# Changes to an antibody Fv against 3-dehydroquinate dehydratase

Target, bacterial 3-dehydroquinate dehydratase: MKLLIMNGPNLNLLGQREKDIYGERSFDSYLQELKGMFPEVELDYFQSNVEGELINRIHEARGVYNGVILNAGGYTHTSVALADAIGGVQELVPVVEVHISCILAREEFRHISLIAPKCKGSVMGFGLDSYRLAILSFL

Starting antibody: VH: EVQLVQSGAEVKKPGSSVKVSCKASGYTSDYYVMHWVRQAPGQGLEWIGEIAPLFDKTKYNQKFKDRATLTVDKSTSTAYMELSSLRSEDTAVYYCARSNLLSENPAFDVWGQGTLVTVSS VL: DIQMTQSPSSVSASVGDRVTITCKASQSIGFELAWYQQKPGKSPKLLIYKLFGLASGVPSRFSDSGSGTDFTLTISSLQPEDFATYFCQQQYGGTATFGGGTKVEIK

This is the structural model for those sequences.
């Protein structure tokens, strides 16, 4: 099974230490832990702050990945275009959305996910463990 | 890199109003939440409210909701906090602070330099 | 509104000491807590948001722990530049509240 983990805006900073700081988790460090937990799953990773790059990467998943795990950050609440891209590939490449926080406990404008209706499902509120739970949903 | 520059110190009489400005400079976008926080002399930090201009949404600390008004002029990248019916206990340094709307990190990562408002008779 | 109770209100310590500051929320906020440093006459500065770790440029002697209602900021080896007031903050539930602050004085 081959899955793509996609992180949207500022998620390159999630758990990330400056290169001169030790002991803190970065997403790259966490990704290595995920690969160790799921040795039978091929996990690829992509991160972009740019809406169009996320859209293009969703399109490129067709014929390559069995599924996508997406944390779109604030594009979750703002991007009709990303939602359309997910909907356009959903028959071939199911997408599971993730959030590190419970978005329903956040600002009112975050309570609506434009992408969720196009996704296979949603996992939120478990911090970095949200990604592990999303991988399990494909197994 | 974004900087927040606030208007200068003000001296006000009880019963009047004050309007503090907070201008963003550097690269700017509509993808932010602007917060206002005050600090009375020798005291802690008190959140007044926030404005998310992209959604035209404001939220106020209940303590201030009848006296505070938050606005943004997008054309000048300037946020405003107006506080009416001033009292001596409103004497404080008023800060603007920003969080990134596109990020799941809600922390206030950019702060203005502060504006001292003194309310005295 | 979620109340944040911070203790101690002040601490006096020597360079090299381990300093621990606690913050208690009136209800569970999960892991969603930030810590700020404020030096005299300056604006607050973000130190840590728990789920994202240390902010840029913050030394590794700063760390945090806890979840739910009880949280701790630790300075593992106090330095002269760490003289400041420290605030915890939550935004769980869409409003922001700060702890009362802890003033750290270096002997």
């Amino acid at each position: 099974m081959k899955l793509l983990i996609m992180n949207g805006p500022n998620l390159n900073l999630l758990g990330q230490r400056e290169k001169d700081i030790y002991g803190e988790r970065s997403f790259d460090s966490y990704l290595q832990e995920l690969k160790g937990m799921f040795p039978e799953v091929e996990l690829d990773y992509f991160q972009s702050n740019v809406e169009g790059e996320l859209i293009n990467r969703i399109h490129e998943a067709r014929g390559v990945y069995n599924g996508v795990i997406l944390n779109a950050g604030g594009y979750t609440h703002t991007s009709v275009a990303l939602a359309d891209a997910i909907g356009g590939v959903q028959e071939l490449v199911p997408v599971v959305e993730v959030h590190i926080s419970c978005i329903l406990a956040r600002e009112e404008f975050r309570h609506i996910s434009l992408i969720a209706p196009k996704c296979k499902g949603s996992v939120m509120g478990f911090g970095l463990d949200s990604y592990r739970l999303a991988i399990l949903s494909f197994l | 890199e974004v900087q927040l520059v606030q208007s200068g110190a003000e001296v006000k009489k009880p019963g009047s109003s004050v309007k503090v400005s907070c201008k963003a400079s550097g690269y700017t976008s509509d993808y932010y939440v602007m917060h206002w926080v005050r600090q009375a002399p020798g005291q802690g930090l008190e959140w007044i409210g926030e404005i998310a201009p992209l959604f035209d949404k404001t939220k106020y600390n209940q303590k201030f909701k009848d006296r505070a008004t938050l606005t943004v002029d997008k054309s000048t990248s300037t946020a405003y906090m107006e506080l009416s019916s001033l009292r001596s206990e409103d004497t404080a340094v008023y800060y603007c602070a920003r969080s990134n709307l596109l990020s799941e990190n809600p922390a206030f990562d950019v702060w203005g330099q502060g504006t001292l408002v003194t309310v005295s008779s | 509104d979620i109340q944040m109770t911070q203790s101690p209100s002040s601490v006096s310590a020597s360079v090299g000491d381990r300093v621990t500051i606690t913050c208690k929320a009136s209800q569970s906020i999960g892991f969603e807590l930030a810590w700020y440093q404020q030096k005299p006459g300056k604006s607050p500065k973000l130190l840590i948001y728990k789920l994202f770790g240390l902010a840029s440029g913050v030394p590794s002697r700063f760390s945090d722990s806890g979840s739910g209602t009880d949280f701790t900021l630790t300075i593992s080896s106090l330095q002269p530049e760490d003289f400041a007031t420290y605030f915890c903050q939550q935004q769980y539930g869409g409003t922001a509240t700060f702890g009362g602050g802890t003033k750290v004085e270096i002997k």

The site consists mostly of target loops and helices. Heavy-chain CDR-H1 and CDR-H2 cover target Thr78 and Phe109, CDR-H3 reaches target Pro9, Asn71 and Gly74, and the light chain meets target Leu14, Ile100 and Ala105. Numbering is sequential along each chain. All structures and binding outcomes here come from computation, not measurement.

Candidate 1. Heavy-chain Phe55 rests against target Thr78 and Phe109, and heavy-chain Pro106 against target Arg106. What happens with valine in place of Phe55 and glutamate in place of Pro106?

Result: Computed binding goes down sharply, and the starting antibody remains the current lead. No reliable binding arrangement emerges, so contacts cannot explain the loss.

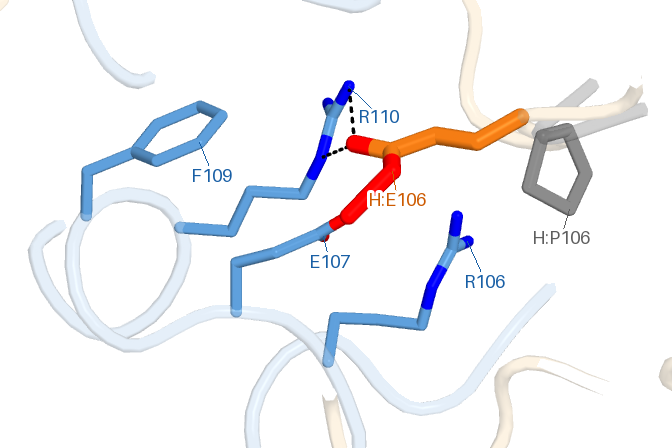
Glutamate (orange) in place of heavy-chain Pro106 (gray), with target Arg106, Glu107, Phe109 and Arg110 in blue. The close-ups each come from a single predicted structure, whose polar contacts are dashed; the text follows the consensus of the predictions, so the two can differ.

Candidate 2. Heavy-chain Ser103 in CDR-H3 touches target Asn10. What does tyrosine in its place do?

Result: The change is predicted to stabilize the complex and is kept. The antibody shifts, and tyrosine contacts target Pro9 and Asn10 while its backbone hydrogen-bonds to target Arg110. The ring probably covers surface that serine cannot reach.

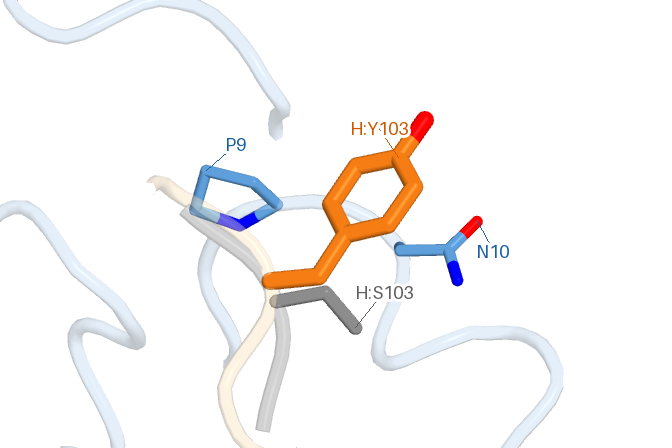
Tyrosine in place of heavy-chain Ser103, with target Pro9 and Asn10.

Candidate 3. Light-chain Leu51 contacts target Ile100, and light-chain Tyr92 contacts target Ala105. What follows from phenylalanine in place of Leu51 and asparagine in place of Tyr92?

Result: Computed binding holds about level, and neither change is kept. Phenylalanine adds contacts with target Leu14, Gly15 and Gly127, while asparagine nearly loses target Ala105. Gains and losses may cancel.

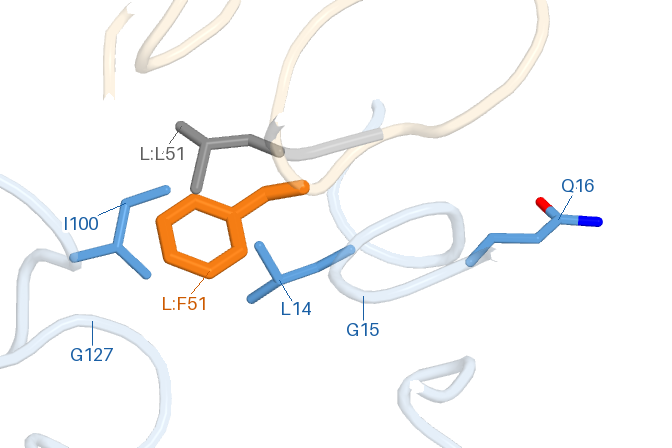
Phenylalanine in place of light-chain Leu51, with target Leu14, Gly15, Ile100 and Gly127.

Candidate 4. In the current lead, heavy-chain Leu54 only grazes target Thr78, as light-chain Gly93 does target Ala105. What about phenylalanine in place of Leu54 and methionine in place of Gly93?

Result: Computed binding goes up, and both carry forward. Phenylalanine settles against target Thr78, and methionine against target Ala105, with a hydrogen bond between their backbones. Fuller packing at either spot could explain the gain.

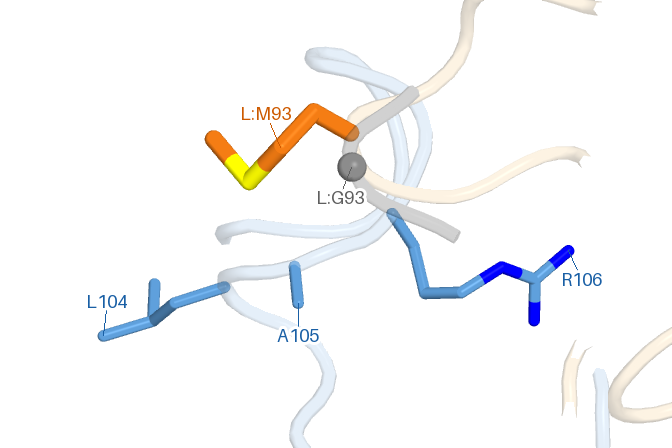
Methionine in place of light-chain Gly93, with target Leu104, Ala105 and Arg106.

Candidate 5. Heavy-chain Leu101 lies against target Phe109, its backbone hydrogen-bonded to target Arg110. Light-chain Gly94 skims target Ala105, Arg106 and Glu107. How do threonine in place of Leu101 and aspartate in place of Gly94 fare?

Result: The pair is predicted to destabilize the complex greatly and is dropped. Threonine keeps the Phe109 contact but loses the hydrogen bond, and aspartate presses against target Arg106 and Glu107. The lost bond or the neighboring negative charges may be responsible.

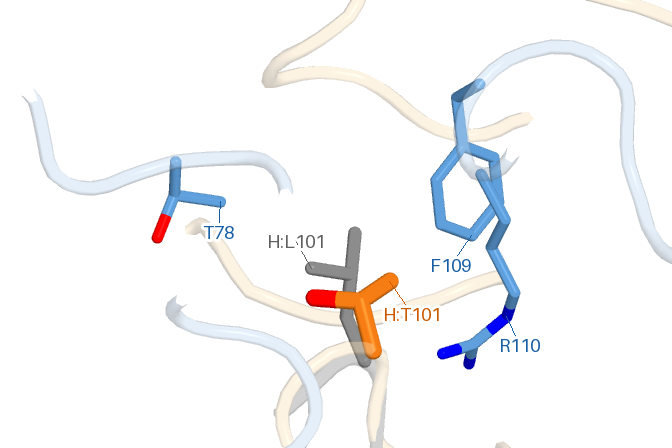
Threonine in place of heavy-chain Leu101, with target Thr78, Phe109 and Arg110.

Candidate 6. Heavy-chain Phe55 now contacts target His77, Thr78 and Phe109. What does glutamine in its place do?

Result: Computed binding goes down steeply, so phenylalanine stays. Glutamine reaches only target Phe109, which loses its contacts with heavy-chain Val33 and Ala52. A polar amide probably suits this aromatic surface poorly.

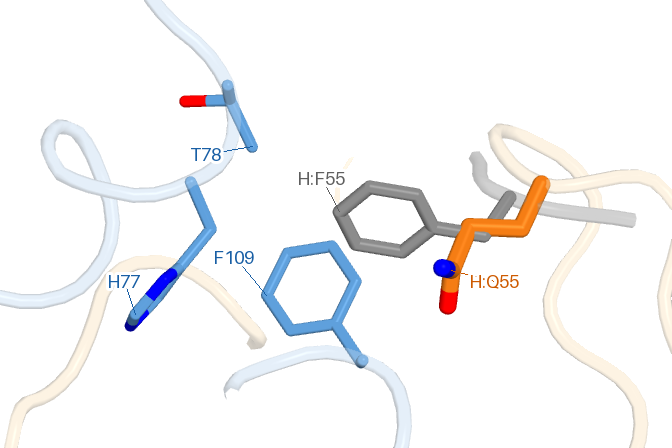
Glutamine in place of heavy-chain Phe55, with target His77, Thr78 and Phe109.

Candidate 7. Heavy-chain Tyr103 covers target Pro9 and Asn10, with a backbone hydrogen bond to target Arg110. How does histidine in its place compare?

Result: Histidine is predicted to destabilize the complex and is set aside. The antibody shifts, keeping the backbone bond but losing both packing contacts. As with serine, the smaller side chain seems to cover this patch less well.

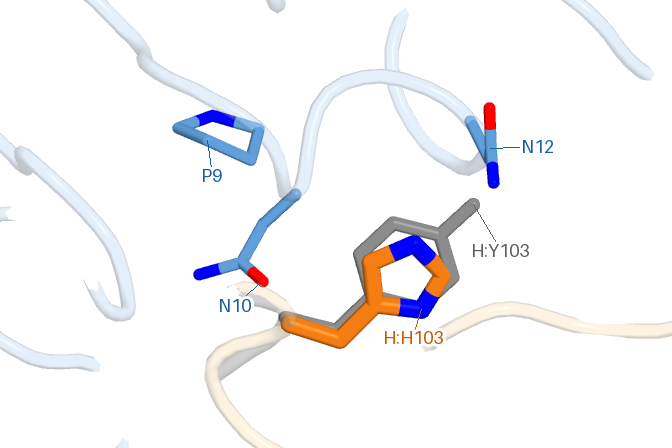
Histidine in place of heavy-chain Tyr103, with target Pro9, Asn10 and Asn12.

Candidate 8. What about isoleucine in place of heavy-chain Phe55, whose ring meets target His77, Thr78 and Phe109?

Result: Computed binding is essentially unchanged, and the current lead stands. The antibody shifts, and isoleucine touches only target Phe109. Glutamine keeps that same contact yet fares far worse, suggesting that nonpolar character matters more here than the ring.

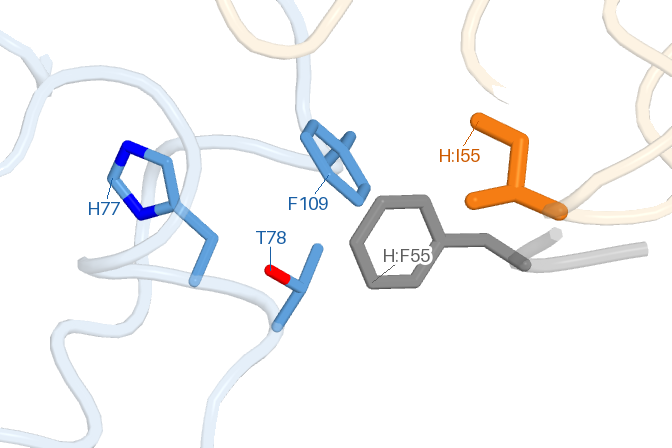
Isoleucine in place of heavy-chain Phe55, with target His77, Thr78 and Phe109.

Candidate 9. Heavy-chain Asn105 in CDR-H3 hydrogen-bonds to target Ser101. What happens with serine in its place?

Result: Predicted stability stays about the same, and asparagine remains. Serine merely brushes target Arg106, while light-chain Glu32 picks up a hydrogen bond to target Ser101, possibly compensating.

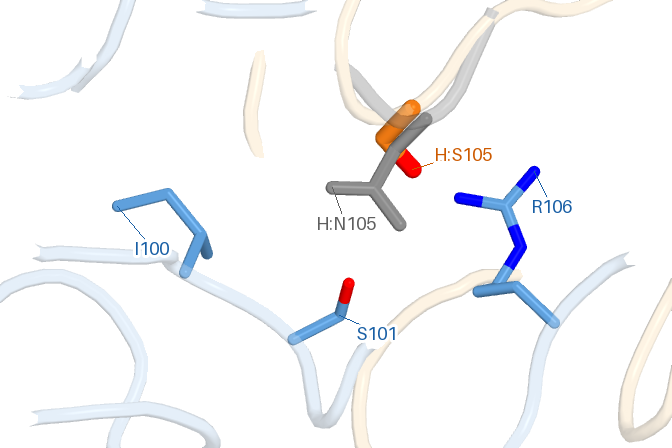
Serine in place of heavy-chain Asn105, with target Ile100, Ser101 and Arg106.

Candidate 10. Heavy-chain Phe55 spans target His77, Thr78 and Phe109, while light-chain Glu32 hardly reaches target Ser101. What follows from tyrosine in place of Phe55 and histidine in place of Glu32?

Result: Computed binding goes down, and both are dropped. Tyrosine hydrogen-bonds to the target His77 backbone and keeps Phe109 but loses Thr78. Histidine hydrogen-bonds to target Ser101 and contacts target Arg106. Added polarity at heavy-chain position 55, or removing an acid near that arginine, may outweigh the new bonds.

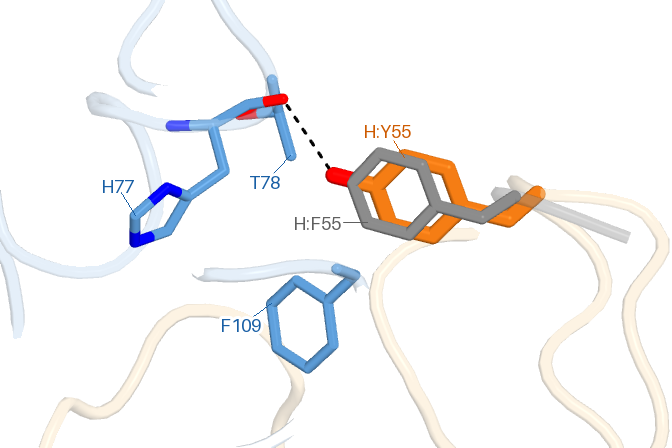
Tyrosine in place of heavy-chain Phe55, with target His77, Thr78 and Phe109.

Candidate 11. What does aspartate do in place of heavy-chain Asn105, the hydrogen-bond partner of target Ser101?

Result: Computed binding scarcely moves, and the current lead stays. Aspartate makes no lasting target contact, so the asparagine's bond appears dispensable.

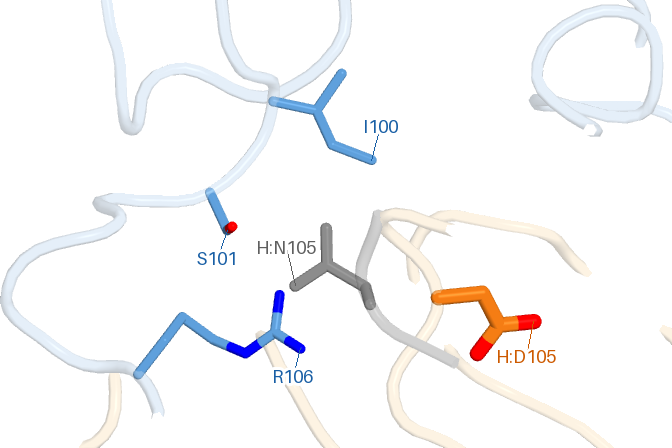
Aspartate in place of heavy-chain Asn105, with target Ile100, Ser101 and Arg106.

Candidate 12. Heavy-chain Leu101 and Tyr103 together engage target Pro9, Asn10, Phe109 and Arg110, and light-chain Phe31 grazes target Gly127. What happens with proline in place of Leu101, glycine in place of Tyr103 and leucine in place of Phe31?

Result: The trio is predicted to destabilize the complex severely and is discarded. The antibody cannot be placed with confidence, leaving no contacts to interpret. Proline and glycine might disturb the shape of CDR-H3.

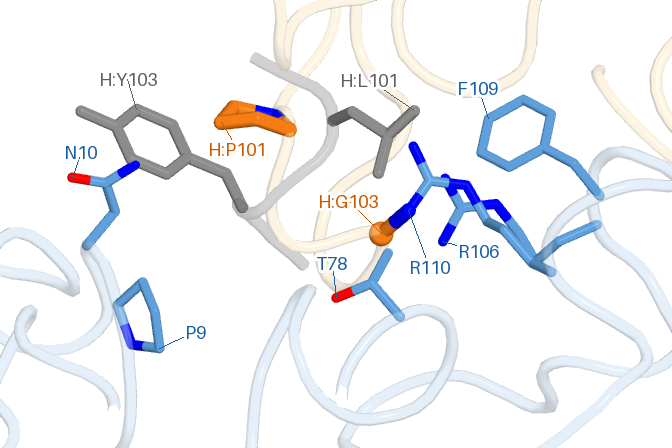
Proline and glycine in place of heavy-chain Leu101 and Tyr103, with target Pro9, Asn10, Phe109 and Arg110.

Candidate 13. Heavy-chain Glu50 sits near the like charge of target Glu107, light-chain Leu51 contacts target Ile100, and light-chain Gln91 has no consistent target partner. What about histidine in place of Glu50, glycine in place of Leu51 and tyrosine in place of Gln91?

Result: Computed binding goes up, and all three join the current lead. Histidine removes the charge clash, and tyrosine lies against target Glu107 and hydrogen-bonds to it. Glycine largely gives up target Ile100, which light-chain Phe31 now contacts. Better surroundings for target Glu107 are a plausible cause, though no change is tested alone.

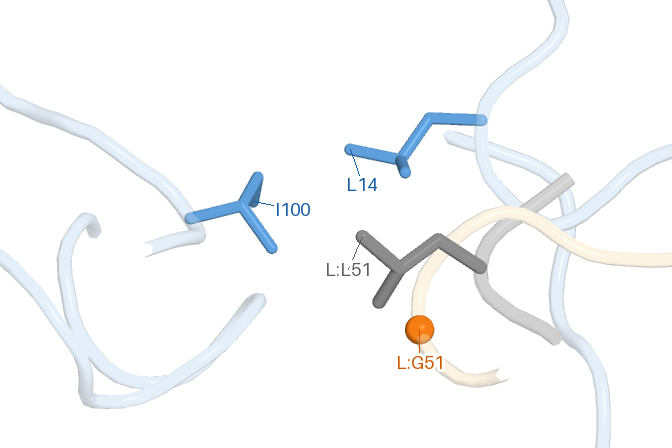
Glycine in place of light-chain Leu51, with target Leu14 and Ile100.

Candidate 14. Heavy-chain Glu104 touches target His99 and hydrogen-bonds to target Asn71 and the Ile100 and Ser101 backbones, while its own backbone bonds to target Arg106. Light-chain Gly94 skims target Ala105 through Glu107. How do leucine in place of Glu104 and asparagine in place of Gly94 fare?

Result: Computed binding goes down by a wide margin, and neither is kept. The antibody shifts. Leucine contacts target Leu11 and Ile100 but retains only the hydrogen bond to Arg106. Asparagine meets target Glu107, which loses its bond to light-chain Tyr91. The broken polar network probably matters, though either change may contribute.

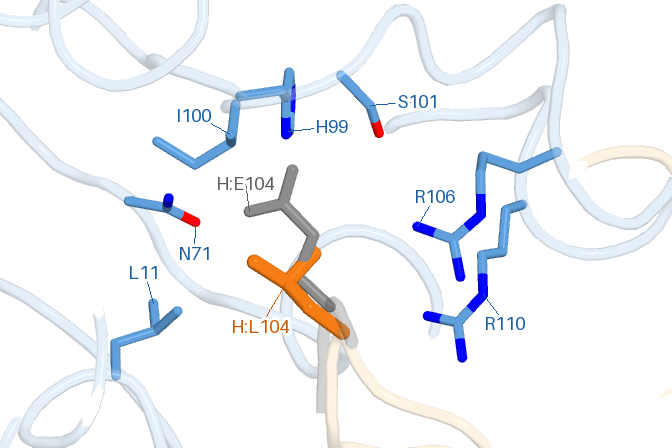
Leucine in place of heavy-chain Glu104, with target Leu11, Asn71, His99, Ile100 and Ser101.

The best design is candidate 13, which includes the changes from candidates 2 and 4. Its computed binding is far above that of the starting antibody.

Final antibody: VH: EVQLVQSGAEVKKPGSSVKVSCKASGYTSDYYVMHWVRQAPGQGLEWIGHIAPFFDKTKYNQKFKDRATLTVDKSTSTAYMELSSLRSEDTAVYYCARSNLLYENPAFDVWGQGTLVTVSS VL: DIQMTQSPSSVSASVGDRVTITCKASQSIGFELAWYQQKPGKSPKLLIYKGFGLASGVPSRFSDSGSGTDFTLTISSLQPEDFATYFCQQYYMGTATFGGGTKVEIK

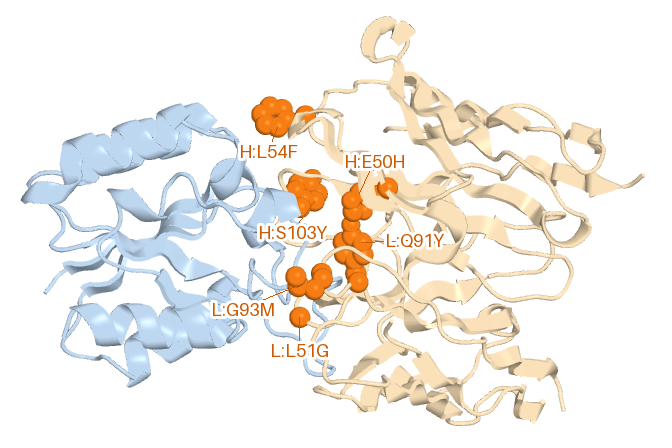
The final complex, with the target pale blue, the antibody pale orange and changed side chains as orange spheres.

The predictions favor a CDR-H3 that combines packing with hydrogen bonds: heavy-chain Leu101 on target Phe109, heavy-chain Leu102 and Tyr103 around target Pro9, and heavy-chain Glu104 bonded to target Asn71 and nearby backbone. Heavy-chain position 55 suits a sizable nonpolar side chain, whereas heavy-chain position 105 tolerates other small polar residues.

On evidence from combined changes, they also favor bulky nonpolar residues at heavy-chain 54 and light-chain 93, and a hydrogen-bond donor, light-chain Tyr91, at target Glu107. They argue against polarity at heavy-chain 55 and smaller residues at heavy-chain 103, and less certainly against acids beside target Glu107 or replacing heavy-chain Leu101 or Glu104.